# Substitutions in an antibody Fv against a DUF2778 domain-containing protein

The surface covered by this antibody Fv was a patch of loops on a DUF2778 domain-containing protein from Pseudomonadota, where acidic side chains sat among aromatic, basic and cysteine residues. All structures and binding effects described here came from a prediction model, not from laboratory measurements.

Target sequence: MTWVYDVKKKTFELNGKYQFSALYAGAPGYKNDPEFECVVNKGPLPRGRYRITGIPFTHHHAGKFTLRLEPYKSNNMCGRSGFLIHGDSTRHPGEASNGCIIVGPKHRKAIWESNDKEVVVI

Starting Fv: VH: QVQLVQSGAEVKKPGASVKVSCKASGYTFTNYAINWVRQAPRQGLEWMGMIFPNNSLTRYAQKFKDRVTMTRDTSTSTVYMELSSLRSEDTAVYYCARGPNPDVPHALAYWGQGTLVTVSS VL: DIVMTQTPLSLSVTPGQPASISCRSSESLVNSDGITSLYWYLHKPGQPPQLLIYLVSNRASGVPDRFSGSGSGTDFTLKISRVEAEDVGVYYCMQRKEPVRTFGGGTKVEIK

Co-folded model of the target and the binder:
Amino acid sequence: MTWVYDVKKKTFELNGKYQFSALYAGAPGYKNDPEFECVVNKGPLPRGRYRITGIPFTHHHAGKFTLRLEPYKSNNMCGRSGFLIHGDSTRHPGEASNGCIIVGPKHRKAIWESNDKEVVVI
Amino acid sequence: QVQLVQSGAEVKKPGASVKVSCKASGYTFTNYAINWVRQAPRQGLEWMGMIFPNNSLTRYAQKFKDRVTMTRDTSTSTVYMELSSLRSEDTAVYYCARGPNPDVPHALAYWGQGTLVTVSS
Amino acid sequence: DIVMTQTPLSLSVTPGQPASISCRSSESLVNSDGITSLYWYLHKPGQPPQLLIYLVSNRASGVPDRFSGSGSGTDFTLKISRVEAEDVGVYYCMQRKEPVRTFGGGTKVEIK
């Protein structure tokens, strides 16, 4: 099965059924607007197909239980890379994303434990 | 530096189609969407739609969605707008414009010179 | 679609005098992030439109400081403190609160 993340709605769906919402993707002023997908370090991750790779890890900036998103070669990434699913900043809430999907810890765990590694961003 | 250069004026008959080109230079073509805006004589500006060259996704104004097609050619850095089933009220100057732009968010900051399309019966 | 209404339809202004253009939207232009997506353009004769003001009140690069924008919610104003001959043209507001952009009907500014 494939996760579907809708950038504008901030929704994660599985088999066409809503599961939960992300907090946001993209930097302040650029959040949740796919028209900004090619604005480096500001816009949400580009629309396309991604695969969750590796295992959950602690990222030195993004924190615990971070999931790595690897784009398919068919995606047009606008020269952007390094996309993750990770948690919000406790010090600066709402400012944790340069394009990554910000998701609460319960929901990151749910994504990982589903064993569905495909994420389509729309 | 950013430059949008459009194809020349066209004269068409009612019922025909027109395809206007917009060649981009001075920036990474696939990183910025191109919008089409027209102005009929004695009328205001009218947004027709946009195309994202990185993935060919389009959004059309409802008024035009059944008659307009936007495409791109990344090898020539060119966007095309095709309007079918032309009517006399489609006589207008058609502009391409780049936007969003990071410095001025959703503003249309860079414009082509315009293409006059005349539909005469 | 969000309807944008401009007043007046035209202005005839003595050089050096102020001008004021009103733009009203059919709904609030404030996004969920608190950003108000309202833009102003000038369309001079024989030229493509040019951006004057972005996000209500910010002048685009190269736009003289005699142009200023203000407003909130549904009501917005473009002011020209001292109209010059080069300011002749039709002024348009535009919204991007919704992905489908809409323009106001335009305000023609002429020199008396």

Residues are numbered sequentially along each chain, not by an antibody scheme. Binder residues are marked VH or VL.

## Round 1: VH Asn55 and VH Leu57

The first round put aspartate in place of VH Asn55 and isoleucine in place of VH Leu57, both in CDR-H2. The asparagine had hydrogen-bonded to target Glu37, and the leucine had rested against target Arg47. In this variant, the binder's predicted hold on the target was far weaker, so the starting Fv remained the working design.

No reliable binding arrangement emerged. Aspartate would replace a hydrogen-bond donor with a negative charge beside a glutamate, making repulsion plausible, but the two substitutions were not tested separately.

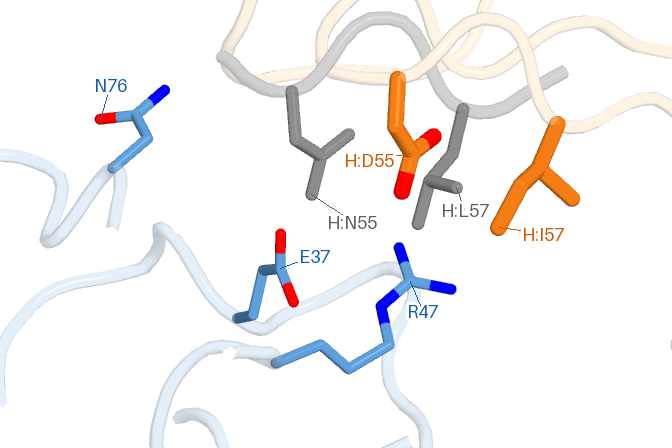
Aspartate at VH 55 and isoleucine at VH 57 with target Glu37, Arg47 and Asn76, showing old side chains in gray, new ones in orange and target residues in blue. These views use one predicted model apiece and draw its polar contacts as dashes; some don't hold up in repeat predictions, and the text doesn't count them.

## Round 2: VH Pro102

Leucine went in place of VH Pro102, a CDR-H3 residue that made a backbone hydrogen bond to target Tyr30 and touched target Val39. Following this substitution, the modelled complex showed severely impaired binding, and proline stayed.

Leucine kept both contacts and also leaned on target Tyr30. Elsewhere, however, VH Asn31 lost target Cys38 and VH Leu57 lost target Arg47. Proline restricts the backbone, so removing it may have altered the loop and the seating of the Fv.

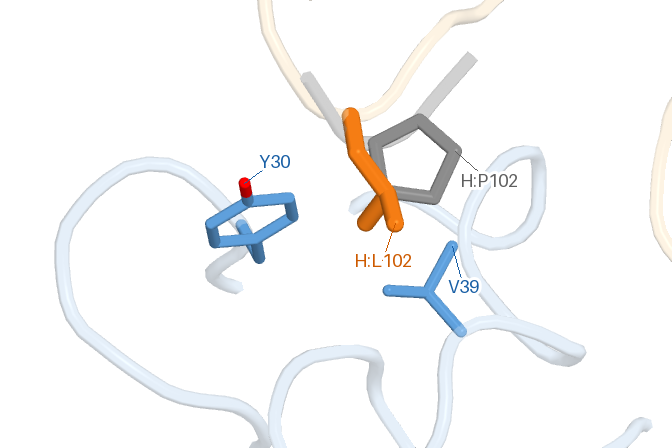
Leucine in place of VH Pro102, with target Tyr30 and Val39.

## Round 3: VL Asp33

Glutamate was tried in place of VL Asp33 in CDR-L1, which had only grazed target Gly29 and Lys31. When it was introduced into the working design, predicted binding improved, and the substitution was carried forward.

The glutamate hydrogen-bonded to the backbone of both target residues and lay against the lysine. Its extra methylene probably let the same charge reach backbone groups that aspartate was too short to engage.

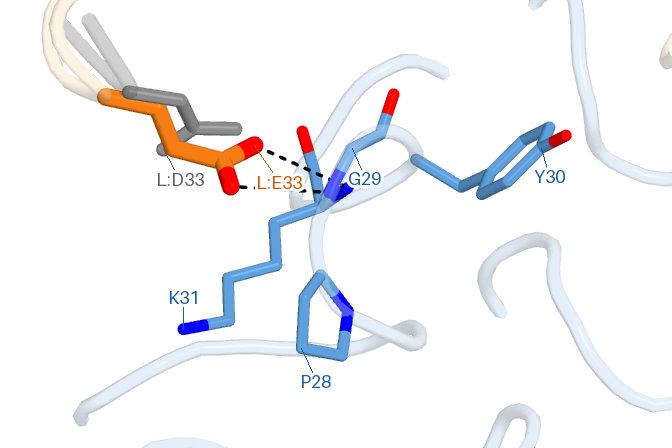
Glutamate in place of VL Asp33, with target Pro28, Gly29, Tyr30 and Lys31.

## Round 4: VH Leu57 and VL Arg96

This round combined lysine in place of VH Leu57, the neighbor of target Arg47, with histidine in place of VL Arg96. That CDR-L3 arginine had formed salt bridges with target Asp33 and Glu35. The variant's computed interaction lost a great deal of strength against the working design, and neither substitution was kept.

The binder could not be placed with confidence. Histidine is shorter than arginine and mostly neutral, while lysine would bring a positive charge near target Arg47. Either could have done the damage.

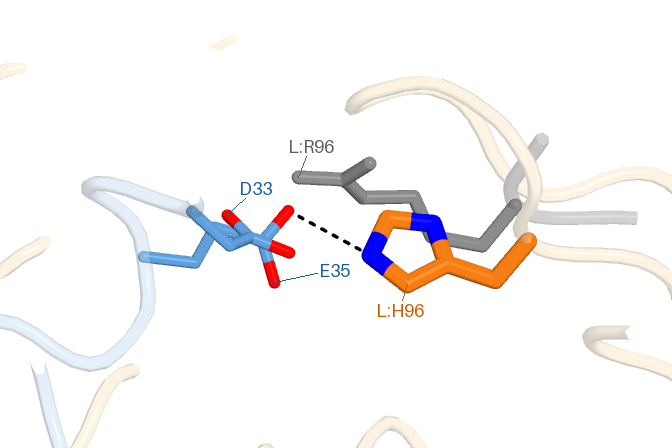
Histidine in place of VL Arg96, with target Asp33 and Glu35.

## Round 5: VH Pro102

Leucine in place of VH Pro102 returned, now alongside VL Glu33. The proline still had its backbone bond to target Tyr30 and its contact with target Val39. The substitution was predicted to leave the Fv far less able to bind, and it was dropped.

Leucine still touched target Val39, but the backbone bond disappeared, as did the bond from VL Glu33 to target Gly29. The details differed from round 2, though both fit a role for proline in shaping the loop.

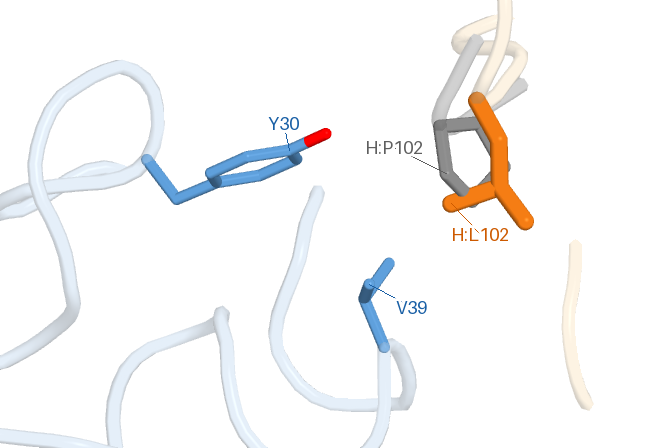
Leucine at VH 102, shown with target Tyr30 and Val39.

## Round 6: VH Asn31 and VL Glu98

Isoleucine went in place of VH Asn31 in CDR-H1, and tryptophan in place of VL Glu98 in CDR-L3. The asparagine had sat against target Cys38, while the glutamate had just brushed target Lys8. In this variant, the modelled hold on the target was much weaker, and both were discarded.

Isoleucine retained the cysteine contact, and tryptophan spread over target Lys8, Pro34 and Glu35. VL Glu33 gained a hydrogen bond to target Asn32, and VL Arg96 added packing against target Glu35. Meanwhile, VH Pro102 lost target Val39, and VL Glu33 and VL Ile35 lost their contacts with target Gly29. The bulky ring may have shifted the Fv, although its effect was not isolated.

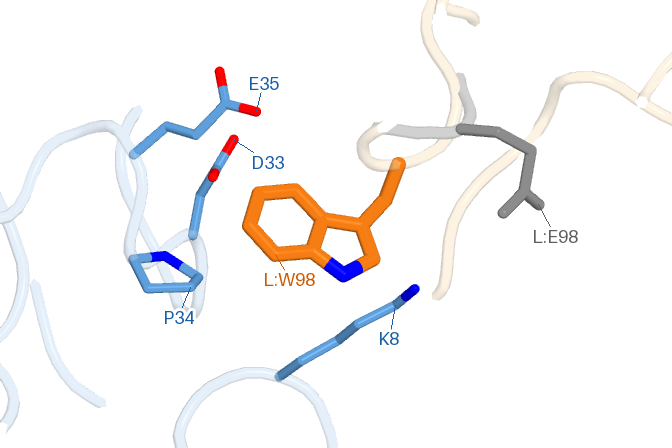
Tryptophan in place of VL Glu98, with target Lys8, Asp33, Pro34 and Glu35.

## Round 7: VL Arg101

Histidine was put in place of VL Arg101, a CDR-L3 salt-bridge partner of target Glu35. Following the substitution, the complex showed greatly impaired binding in the prediction, so arginine was retained.

There was no dependable structure to inspect. Since this was a single substitution, it did point to the arginine itself, whose reach and positive charge were probably needed opposite the glutamate.

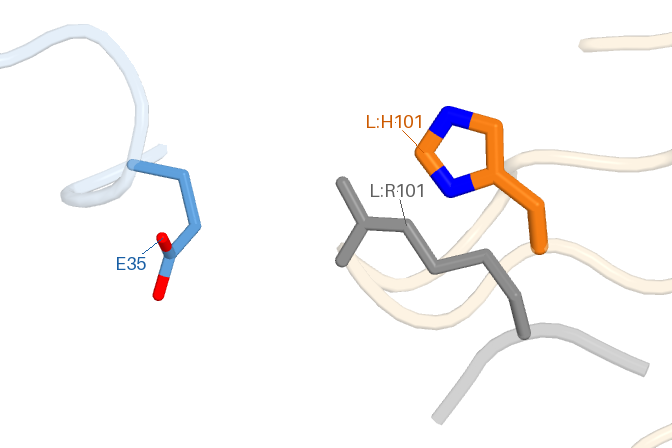
Histidine in place of VL Arg101, with target Glu35.

## Round 8: VH Ser56 and VL Pro99

Glycine in place of VH Ser56 in CDR-H2 came with aspartate in place of VL Pro99 in CDR-L3. The serine had no consistent target contact, and the proline only skimmed target Lys8 and Glu35. When the pair was introduced, computed binding was left essentially unchanged, and the working design stayed as it was.

Glycine likewise found no lasting partner. Aspartate formed a salt bridge with target Lys8, while VL Glu33 traded its bond to target Gly29 for one to target Asn32. The bridge may have merely repaid the cost of stripping water from its charges.

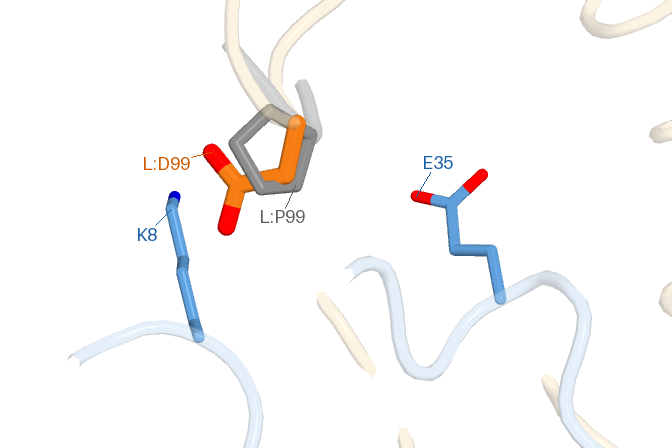
Aspartate in place of VL Pro99, with target Lys8 and Glu35.

## Round 9: VH Phe52

Leucine was tried in place of VH Phe52 in CDR-H2, which had lain against target Glu35. The variant's predicted interaction lost strength against the working design, and phenylalanine stayed.

Leucine touched target Glu37 instead. VH Leu57 picked up target Pro34, VH Arg59 formed a salt bridge with target Glu35, and VH Pro105 met target Tyr30, while VH Pro102 lost target Val39. These new contacts apparently could not replace the broad aromatic face against the glutamate.

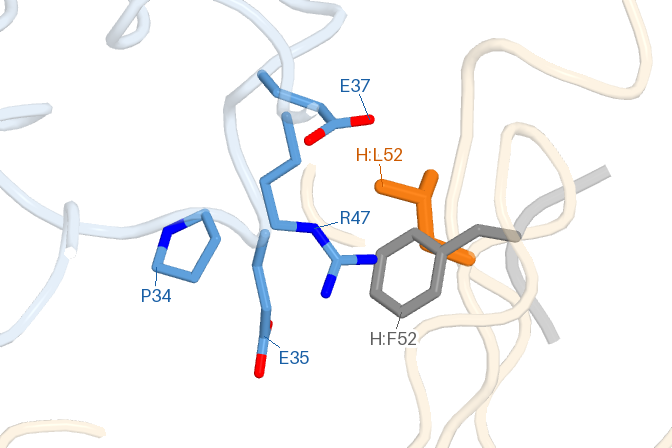
Leucine in place of VH Phe52, with target Pro34, Glu35, Glu37 and Arg47.

## Round 10: VH Phe52 and VH Pro100

Lysine went in place of VH Phe52, and valine in place of VH Pro100 in CDR-H3. Both old residues had contacted target Glu35, and the proline also met target Phe36. The pair was expected to leave the binder far less able to bind and was not adopted.

Lysine lay along target Glu35 and Glu37 without forming a salt bridge, and valine made no stable contact. VH Pro102 lost its bond to target Tyr30, and both CDR-L1 contacts with target Gly29 vanished. Losing either ring could have spoiled the fit.

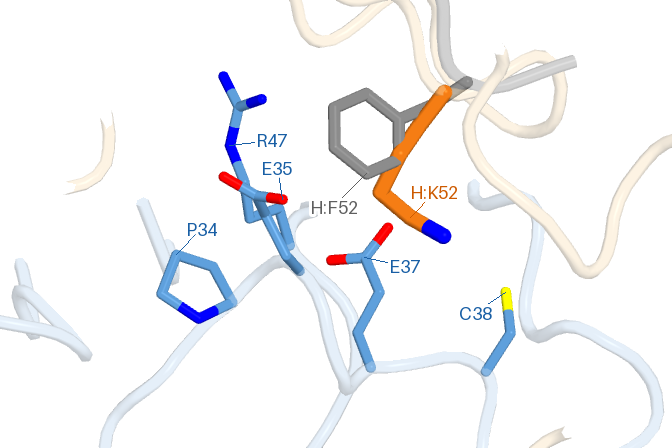
Lysine in place of VH Phe52, with target Pro34, Glu35, Glu37, Cys38 and Arg47.

## Round 11: VH Ala33 and VH Ser56

Proline in place of VH Ala33 in CDR-H1 was paired with glycine in place of VH Ser56. Neither old residue had consistently touched the target. In this variant, the predicted hold on the target was stronger, and both substitutions entered the working design.

Proline made only glancing contact with target Glu35 and glycine had no steady partner, so the contacts did not explain the gain. A more favorable loop conformation was one possibility. Glycine had appeared in round 8 too, but with another substitution, so neither change could be credited alone.

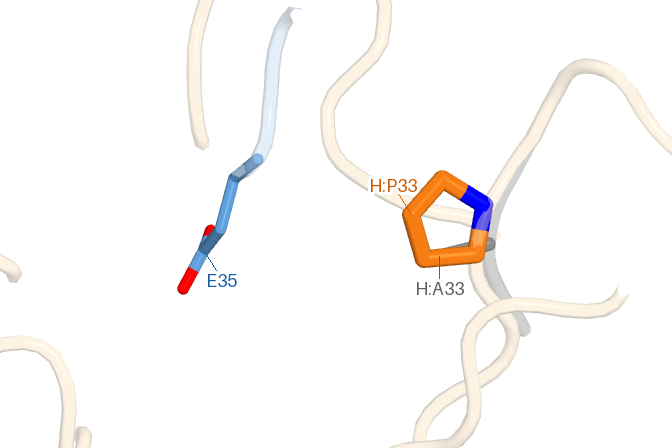
Proline in place of VH Ala33, with target Glu35.

## Round 12: VH Asn31

Histidine went in place of VH Asn31, which still sat against target Cys38. Following this substitution, the modelled complex showed about the same binding, and asparagine was kept.

Histidine rested on target Cys78 instead. Exchanging one cysteine contact for another seemed to be an even trade.

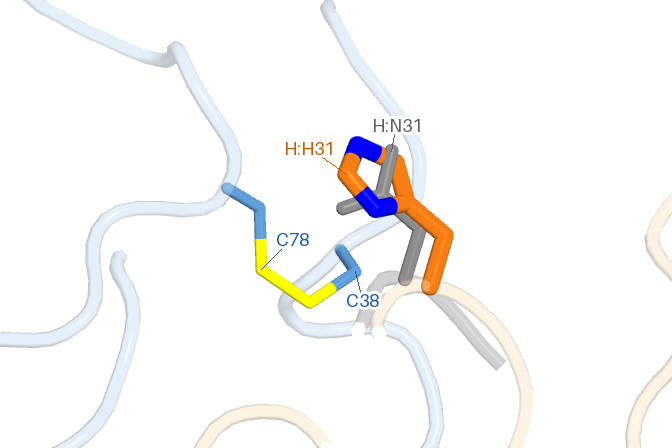
Histidine in place of VH Asn31, with target Cys38 and Cys78.

## Round 13: VH Asn31 and VH Asp103

Histidine in place of VH Asn31 was joined by glutamate in place of VH Asp103 in CDR-H3. The asparagine had touched target Cys38, while the aspartate had no regular partner. The computed interaction roughly kept the strength of the working design, and neither substitution was carried forward.

Histidine both touched target Cys78 and hydrogen-bonded to its backbone, while glutamate remained unengaged. The added bond may simply have replaced one with water.

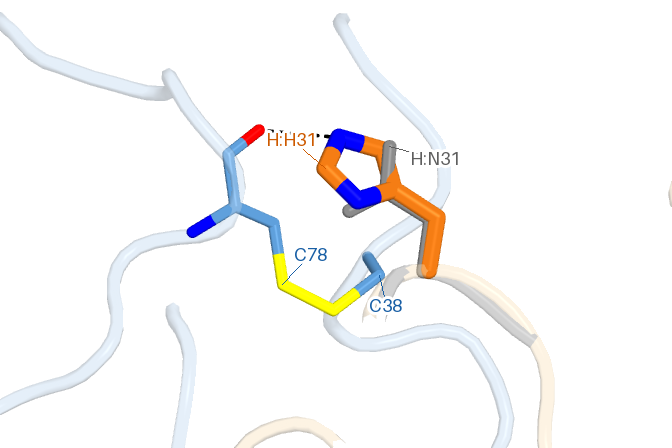
Histidine at VH 31, shown with target Cys38 and Cys78.

## Round 14: VH Pro102

Leucine was again put in place of VH Pro102, the partner of target Tyr30 and Val39, this time with the round 11 substitutions present. When it entered this background, predicted binding was sharply weakened, and proline remained.

The backbone bond to target Tyr30 survived, but the contact with target Val39 did not. VH Leu57 also lost target Arg47, and VL Ile35 lost target Gly29. Losses in other loops again suggested that proline helped position the wider interface.

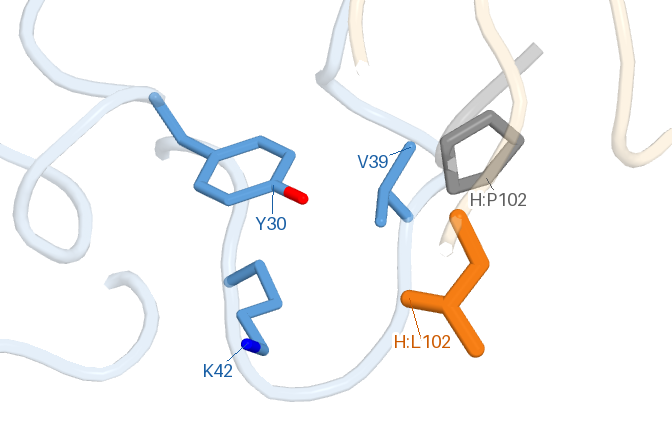
Leucine in place of VH Pro102, with target Tyr30, Val39 and Lys42.

## The resulting design

The best design was the one from round 11, carrying VH Pro33, VH Gly56 and VL Glu33. It was predicted to bind far better than the starting Fv, with a confidently modelled interface.

Final Fv: VH: QVQLVQSGAEVKKPGASVKVSCKASGYTFTNYPINWVRQAPRQGLEWMGMIFPNNGLTRYAQKFKDRVTMTRDTSTSTVYMELSSLRSEDTAVYYCARGPNPDVPHALAYWGQGTLVTVSS VL: DIVMTQTPLSLSVTPGQPASISCRSSESLVNSEGITSLYWYLHKPGQPPQLLIYLVSNRASGVPDRFSGSGSGTDFTLKISRVEAEDVGVYYCMQRKEPVRTFGGGTKVEIK

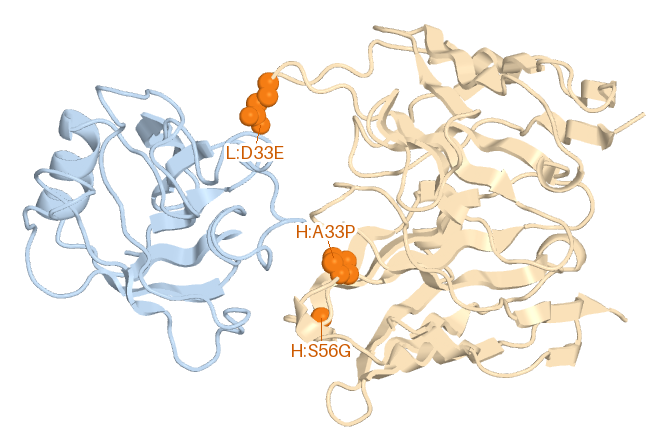
The whole final complex, with the target in pale blue, the binder in pale orange and side chains that differ from the start as orange spheres.

## What this target wants from a binder

The predictions favored surrounding target Glu35 with long cationic side chains, VL Arg96 and VL Arg101, and with nonpolar surfaces from VH Met50, VH Phe52 and VH Pro100. The best design also kept neutral hydrogen-bond donors, VH Asn54 and VH Asn55, opposite target Glu37, and VH His106 against target Asp33 and Phe36. Of these, only VL Arg101 and VH Phe52 were tested individually.

Along target Gly29 to Lys31, the models preferred rigid proline at VH 102 and the longer reach of glutamate at VL 33. They also favored VH Pro33 and VH Gly56 as a pair, and tolerated histidine at VH 31.

They argued against leucine at VH 102 or VH 52 and histidine at VL 101. Paired substitutions gave less certain warnings against placing like charges opposite target Glu37 or Arg47, adding bulk at VL 98, and replacing VL Arg96 or VH Pro100. New contacts generally brought no predicted benefit when established ones were lost.